Fitting a nanobody to a greasy helix with charged edges

A helix that displays oily side chains among charged ones poses a double problem. A binder has to cover the hydrocarbon closely enough to push water away, without stranding the neighboring charges. Here the helix belongs to a pyridoxamine 5'-phosphate oxidase family protein from a Vulcanimicrobiota bacterium, and the binder is a nanobody.

Target sequence: MRTVTTETGKLGRNEIEELLREEFIARIGYVDRRGYPYIVPVTYAYDGISFLGYTADGAKLEAMRHHPRVCVEVDRVRDAANWESVVAIGHFAELRGESAVDAVFRIGERLRTIAIADGSSDSARRTYVERLRAPGIAYRIRIEQIHGRFARTAG

Starting nanobody: QVQLQESGGGLVQPGGSLRLSCAASGSSFDSGYMGWYRQTPGNQRELVATIHGPFYIYYADSLKGRFTISRENAENTVYLQMNSLKPEDTAIYYCKYIFMKGIISPEAYWGQGTQVTVSS

Predicted complex (target, then binder):
């Protein structure tokens, strides 16, 4: 019988930074007005200190406005024994003015870059960024605590 | 390198109109965003309007819908149409181009500025 060994551990700072820069989907854990927890996937950009987002969903925005301390998870999963995950605790704020422009810009550039890397057509790349035309609100989640973990099969 | 050339400033009567243009030279123009800022004596530069590709346009609330930003596809040129001009619009208007250097590091270029003067 062959035994497979799985190594687990904590991600270092550089590994956390790399994961946040390379990924584009995060999961926000928030609490609504009734006290019920929700987890929703969102597109994000990372600016070195915050997650930046753009949302047209009024309920999610209202919940985070009311309870701004939130959890954010980003991962990369190759399979059940090979993955990396980062969890952050952060503070939501709605952005206005130039800060909102910067956030939307960073999200758009992130989506364009990912579409190019995936080999998507020019039409698909345009579709990725056209989602930013819908009315929406830019926001940030300033990172207060962050931890990362991994699993890898040993050779 | 990106070089920015502004034009279209000048002297205008209250209630008049001006159209500023900002032409970018170089083949890298189609990424990032462009915008207009203005600066009055004794104050910091303030954001007027930005355009990011075909999908995102932002205007500062202080303009009250009097200005329109647009982009000319074939010429790498961004325009600011300024209507119903008032003496308080008197300022130096700057064009700015911002692109991402890497994933998280923006880099900016500024034009030389063009003076807009609205006579009282």
């Amino acid at each position: 019988m062959r035994t497979v060994t799985t190594e687990t551990g904590k991600l270092g700072r550089n590994e956390i930074e790399e994961l946040l820069r390379e990924e584009f989907i995060a999961r926000i854990g928030y609490v609504d007005r009734r006290g019920y927890p929700y987890i929703v996937p969102v597109t994000y950009a990372y600016d070195g200190i915050s997650f930046l987002g753009y949302t047209a969903d009024g309920a999610k925005l209202e919940a985070m406005r009311h309870h701004p301390r939130v959890c954010v998870e980003v991962d990369r999963v190759r399979d059940a024994a090979n993955w990396e995950s980062v969890v952050a605790i952060g503070h939501f704020a709605e952005l206005r003015g130039e800060s909102a422009v910067d956030a939307v810009f960073r999200i758009g550039e992130r989506l364009r870059t990912i579409a190019i890397a995936d080999g998507s057509s020019d039409s698909a790349r345009r579709t990725y960024v056209e989602r930013l035309r819908a009315p929406g609100i830019a926001y940030r989640i300033r990172i207060e605590q962050i931890h990362g973990r991994f699993a890898r099969t040993a050779g | 390198q990106v070089q920015l050339q502004e034009s279209g400033g000048g002297l205008v009567q209250p209630g008049g109109s001006l159209r500023l243009s900002c032409a970018a030279s170089g083949s890298s123009f189609d990424s990032g965003y462009m915008g207009w800022y203005r600066q009055t004596p004794g104050n910091q530069r303030e954001l007027v309007a930005t355009i990011h590709g075909p999908f995102y346009i932002y205007y500062a609330d202080s303009l009250k819908g009097r200005f329109t930003i647009s982009r000319e596809n074939a010429e790498n040129t961004v325009y600011l149409q300024m209507n119903s001009l008032k003496p308080e619009d008197t300022a130096i208007y700057y064009c700015k181009y911002i692109f991402m250097k890497g994933i998280i590091s923006p880099e900016a270029y500024w034009g030389q500025g063009t003076q807009v003067t609205v006579s009282s």

Every structure and every effect on binding here is a computer prediction, not a measurement. Residues are numbered sequentially along each chain, without an antibody numbering scheme. Each design is built on the best one so far, the reference, and compared with it. Swaps are always in the nanobody.

We begin with Y56L in CDR2, where the binder's Tyr56 rests against the target's Val101 and Val104. This variant is predicted to bind less tightly than the reference. The model finds no reliable placement for it, so there are no contacts to explain the drop. Tyr56 stays.

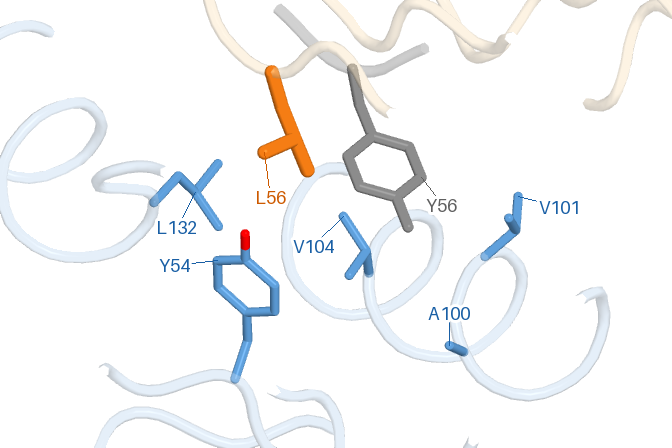
Y56L near the target's Val101 and Val104, with the old side chain gray, the new one orange and target residues blue. Each close-up shows one of several predicted models, with close polar atoms joined by dashes; some don't hold up in repeat predictions, and the text doesn't count them.

Next come H52Y in CDR2 and P106R in CDR3. His52 touches the target's Phe105 and hydrogen-bonds to Glu109, while Pro106 lies against the target's Arg106. Swapping in both is expected to make a stronger binder, and this becomes the reference. Tyr52 keeps histidine's partners, reaches Val104 and Gly108, and adds a hydrogen bond to the backbone of Glu109. The binder's new Arg106 meets Phe105 and forms a salt bridge with Asp102, though it sits near the like charge of the target's Arg106. Either swap could account for the gain.

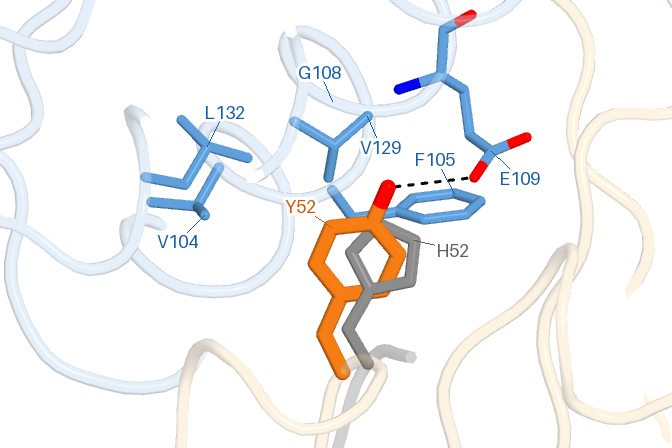
H52Y beside the target's Phe105, Gly108 and Glu109.

Y52F removes the hydroxyl from Tyr52, which spans the target's Val104, Phe105, Gly108 and Glu109. The binder bearing it is expected to stick less well than the reference. Phenylalanine keeps Val104 and Phe105 but loses the hydrogen bonds, and the binder's Ile98 and Arg106 slip off Phe105. The hydroxyl appears to anchor the ring, and Tyr52 is kept.

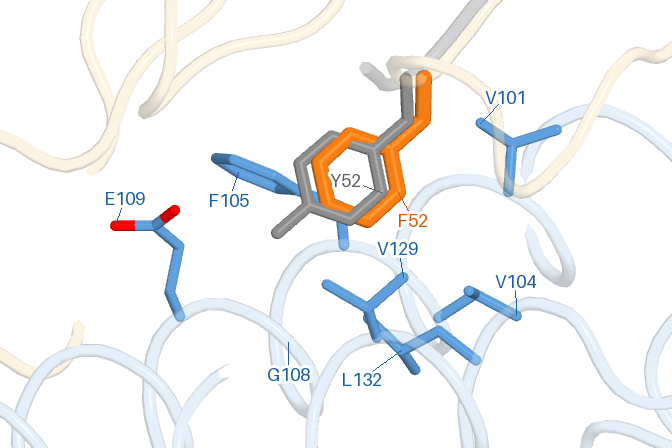
Y52F with the target's Val104, Phe105 and Glu109.

G32S in CDR1 and F99H in CDR3 change residues that only graze the target's Phe105. After these swaps, the binder is predicted to bind about as before. The replacements are just as peripheral, which probably explains it, although the binder's Tyr56 picks up the target's Tyr54. Neither swap is kept.

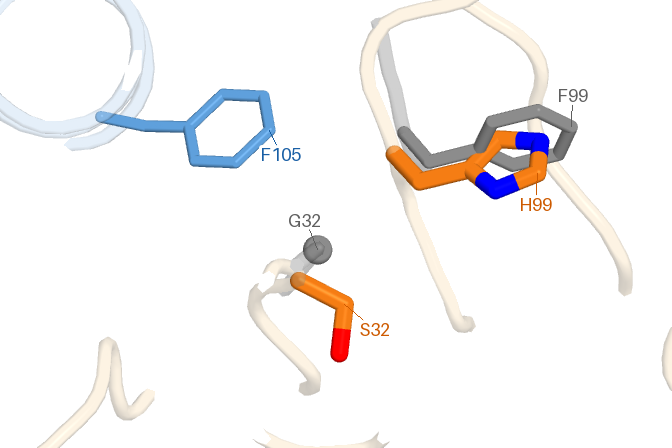
G32S and F99H with the target's Phe105.

Another design pairs Y33W with Y56G. Tyr33, in CDR1, covers the target's Val101, Asp102 and Phe105, and Tyr56 covers Val101 and Val104. Predicted binding falls sharply, and the reference stands. No dependable complex emerges. Tryptophan might crowd the helix and glycine might leave a gap, but their effects cannot be separated.

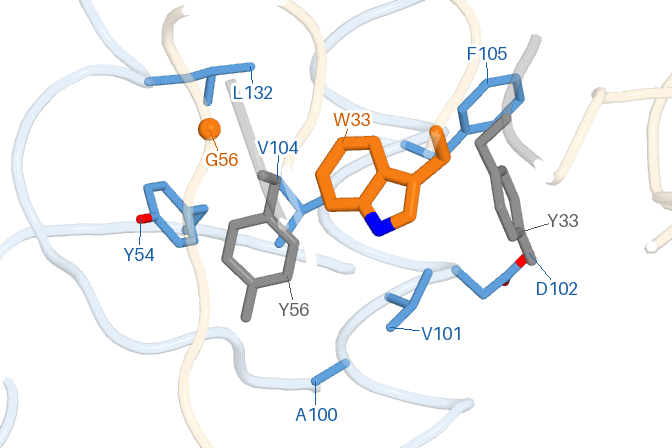
Y33W and Y56G around the target's Val101, Val104 and Phe105.

Y33L puts a smaller, aliphatic side chain in place of that ring over the target's Val101, Asp102 and Phe105. With this swap, the binder is predicted to bind better, making it the new reference. Leu33 keeps Val101 and Phe105 and lets go of Asp102, while the binder's Tyr52 loses Val104 and its Arg106 lies less snugly against Asp102. Leucine may simply fit this oily spot more easily than a broad ring with a polar tip.

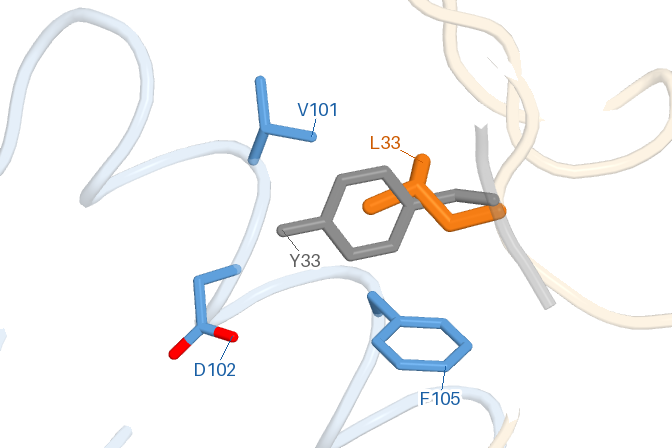
Y33L next to the target's Val101, Asp102 and Phe105.

L33M changes the same position, where leucine touches the target's Val101 and Phe105. The variant is modelled as binding about as tightly as the reference. Methionine reaches the same residues, suggesting that another medium-sized hydrophobic chain serves equally well. Leu33 remains.

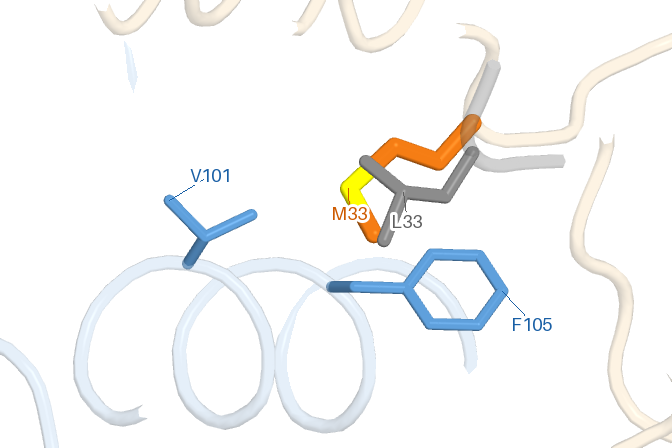
L33M facing the target's Val101 and Phe105.

Now Y52N joins R106L. Tyr52 touches the target's Phe105 and Leu132 and hydrogen-bonds to Gly108 and Glu109, and the binder's Arg106 pairs with Asp102. Swapping in both is expected to leave a weaker binder, so neither carries forward. Asn52 scarcely reaches Phe105. Leu106 lies against the target's Asp102, Phe105 and Arg106, shedding the repulsion but also the salt bridge. The binder's Lys96 gains a salt bridge to Glu98, apparently too little to compensate.

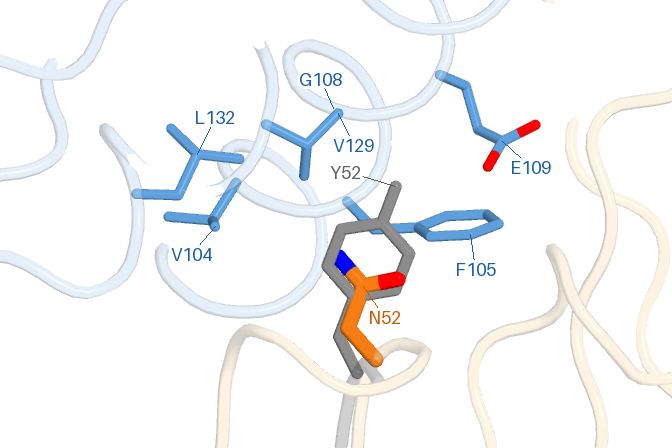
Y52N near the target's Phe105, Gly108 and Glu109.

L33Y and Y52V replace the leucine on the target's Val101 and Phe105 and the tyrosine bonded to Gly108 and Glu109. The binder bearing them is predicted to stick worse, and both are dropped. Tyr33 touches the same residues as leucine, while Val52 retains only Phe105. Both may contribute, since tyrosine fared worse than leucine at 33 earlier and valine has no side-chain hydrogen bonds to offer.

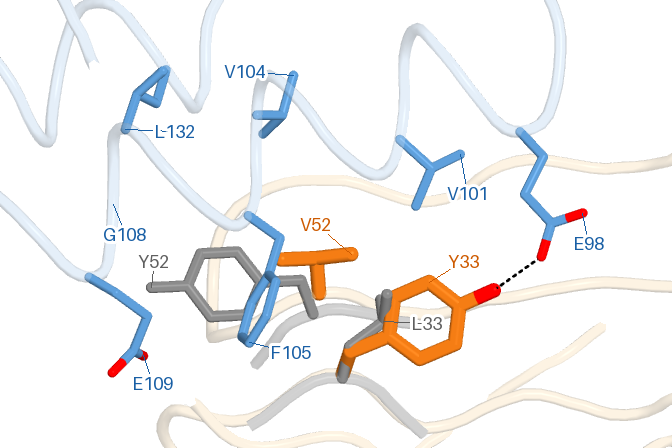
L33Y and Y52V along the target's Val101, Phe105 and Glu109.

I104M is in CDR3, where Ile104 touches the target's Arg21, Tyr46 and Asp47 and makes a backbone hydrogen bond to the target's Arg106. After the swap, the binder is predicted to hold the target more loosely. Methionine keeps all those contacts, so they do not explain the result. Ile104 stays.

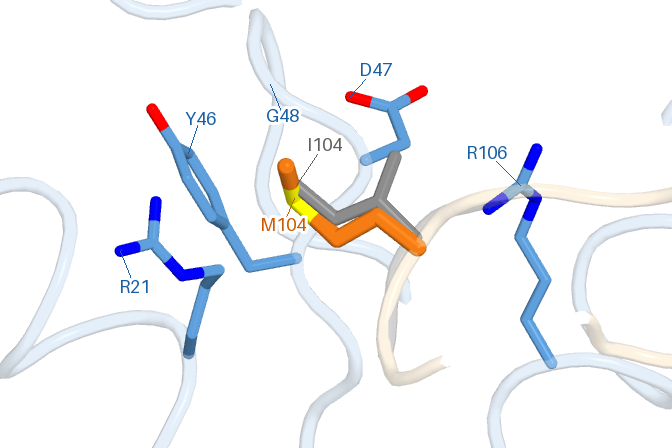
I104M among the target's Arg21, Tyr46, Asp47 and Arg106.

Y52N on its own again removes the ring that runs from the target's Phe105 to Gly108, Glu109 and Leu132. Computed binding is reduced, and the swap is set aside. Asn52 touches only Phe105. Asparagine can form hydrogen bonds but seems too short to make them here, so polarity probably needs reach.

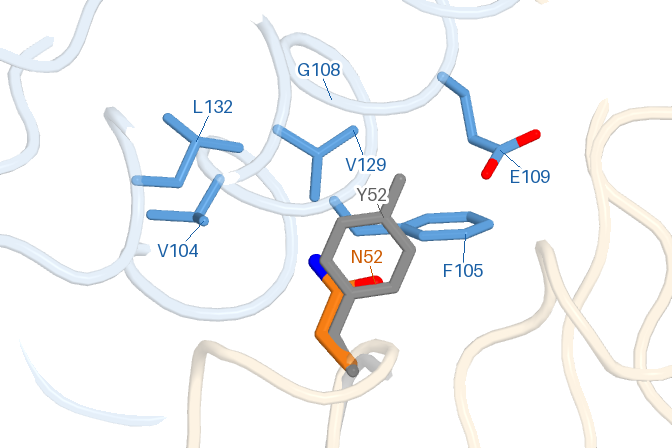
Y52N with the target's Phe105, Glu109 and Leu132.

M100I alters a CDR3 methionine lying across the target's Phe105 and Glu109. With it, the binder is expected to bind worse, so Met100 is retained. Isoleucine keeps both partners and even adds the target's Arg106. The contacts offer no clear reason, though a branched chain may settle less comfortably than a flexible one.

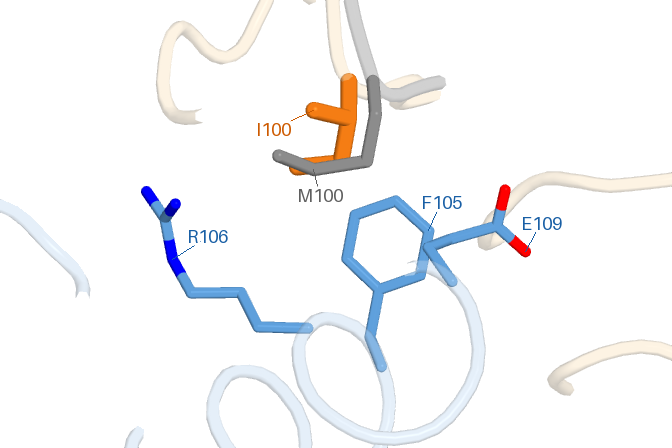
M100I beside the target's Phe105, Arg106 and Glu109.

Y52L and Y58F replace two CDR2 tyrosines, the one bonded to the target's Gly108 and Glu109 and the one resting on Gly97 and Val101. This variant is predicted to bind far less tightly, and is discarded. Leu52 touches Val104 and Phe105 without hydrogen bonds, and Phe58 keeps only Val101. Losing the anchor at 52 plausibly matters, but each swap's share is unknown.

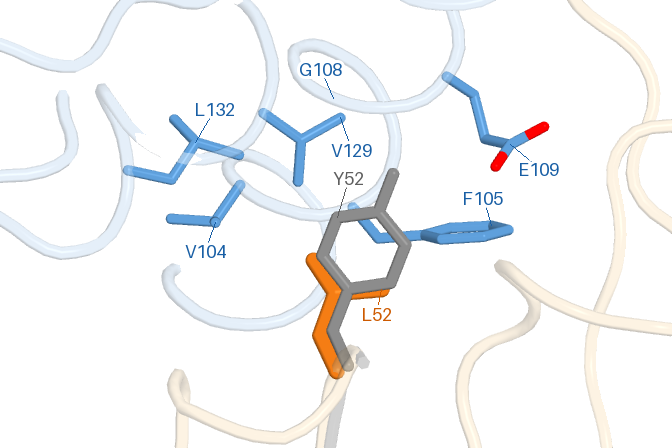
Y52L near the target's Val104, Phe105 and Glu109.

F55P takes away a CDR2 ring that lies against the target's Val129 and Arg133. Swapping in proline is expected to weaken the binder. Pro55 holds only Val129 and the nanobody shifts: its Tyr56 leaves Val101 and Val104 for Leu111, and its Leu47 moves from Glu98 to Gly97 and Val101. A smaller side chain and a constrained backbone could both be responsible. Phe55 stays.

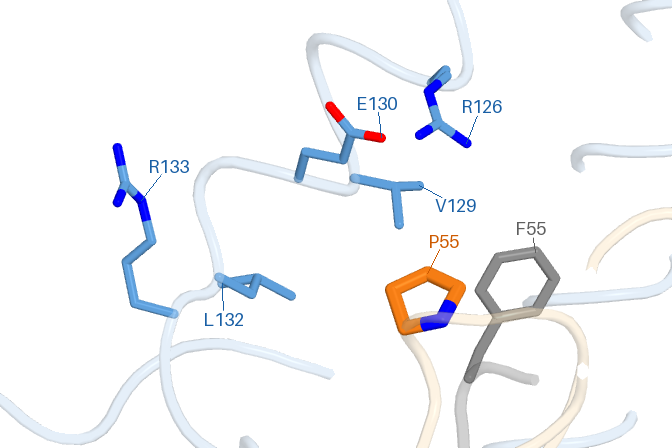
F55P with the target's Val129 and Arg133.

Y56L returns, now in a binder carrying Leu33, Tyr52 and Arg106, where Tyr56 touches the target's Tyr54, Val101 and Val104. This time the binder is predicted to stick better, and it becomes the reference. The nanobody shifts, with Leu56 nestling against the target's Tyr54, Ile107 and Tyr128. The binder's Leu33 gains Val104 and its Leu47 trades Glu98 for Gly97 and Val101, while Phe55 releases Arg133 and Tyr58 releases Val101. Since the same swap hurt the starting design, the intervening changes probably make this new seating possible.

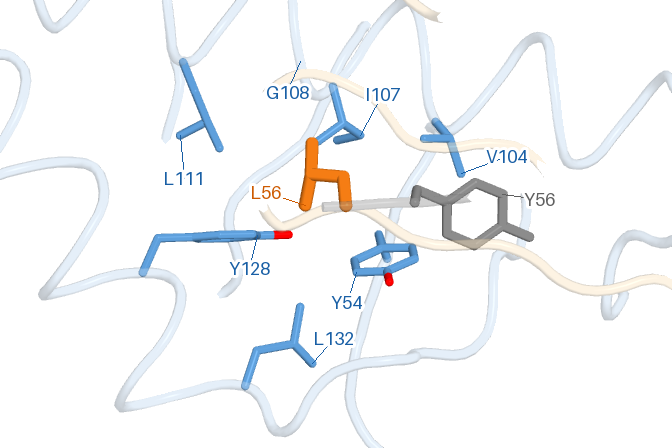
Y56L among the target's Tyr54, Ile107 and Tyr128.

Y58L comes with I98L. Tyr58 touches the target's Arg96 and Ala100 and hydrogen-bonds to the Gly97 backbone, while Ile98 in CDR3 touches Phe105. After both swaps, the binder is expected to bind about as before, and the reference is unchanged. Leu58 trades the hydrogen bond for oily contact with Ala100, Val101 and Val104, and Leu98 keeps Phe105. The binder's Lys96 gains a salt bridge to Glu98, but Leu33 loses Val104. Gains and losses may cancel.

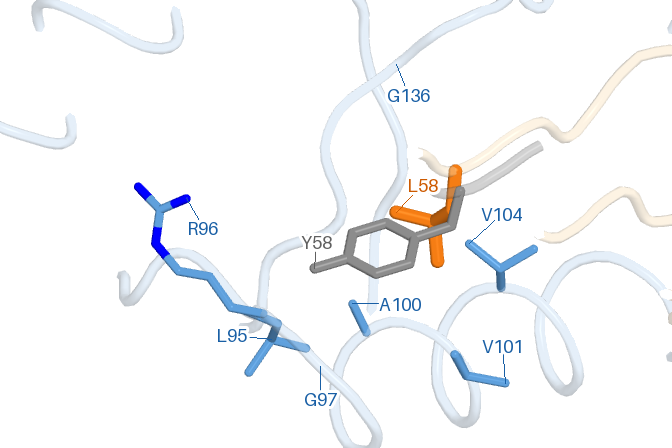
Y58L near the target's Gly97, Ala100, Val101 and Val104.

L33F puts a ring where leucine meets the target's Val101, Val104 and Phe105. Predicted binding is greatly reduced, so Leu33 stays. Phenylalanine keeps Val101 and Phe105 but misses Val104. It has no hydroxyl, which suggests that ring shape or bulk, more than polarity, is the trouble at 33.

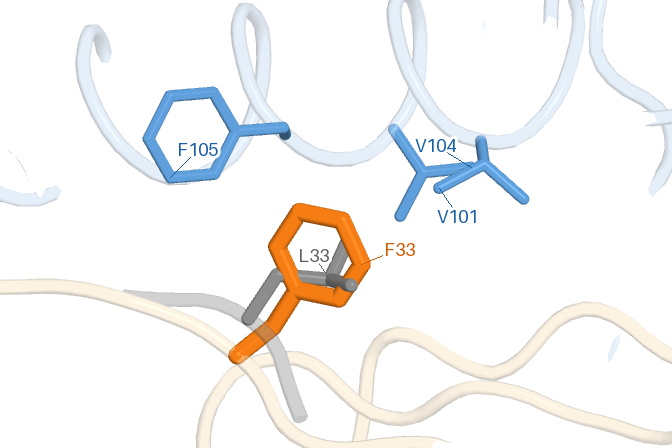
L33F facing the target's Val101, Val104 and Phe105.

The best design overall carries Y33L, H52Y, Y56L and P106R. It is predicted to bind far better than the start, with moderate confidence in the modelled interface.

Final nanobody: QVQLQESGGGLVQPGGSLRLSCAASGSSFDSGLMGWYRQTPGNQRELVATIYGPFLIYYADSLKGRFTISRENAENTVYLQMNSLKPEDTAIYYCKYIFMKGIISREAYWGQGTQVTVSS

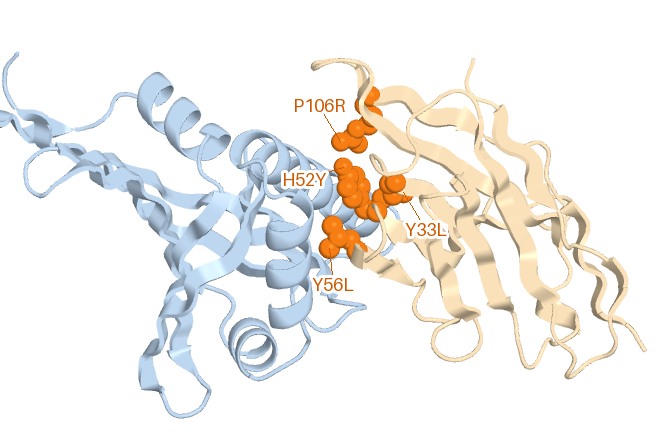
The final complex, with the target pale blue, the binder pale orange and side chains that differ from the start as orange spheres.

The predictions favor a binder that covers the target's Val101, Val104 and Phe105 and holds the polar edge at Gly108 and Glu109. On the binder, that means a medium aliphatic chain at 33, leucine or methionine, and tyrosine at 52 for both its reach and its hydroxyl. Leucine at 56 suits the target's Tyr54, Ile107 and Tyr128, but is favored only with the other retained swaps in place. Phe55, Met100 and Ile104 each beat the one alternative tried. Arginine at 106 offers a salt bridge to Asp102, though its own contribution is never isolated, and positions 32, 58, 98 and 99 tolerate some paired changes. The predictions argue against aromatic rings at 33, shorter or hydroxyl-free residues at 52, and proline at 55.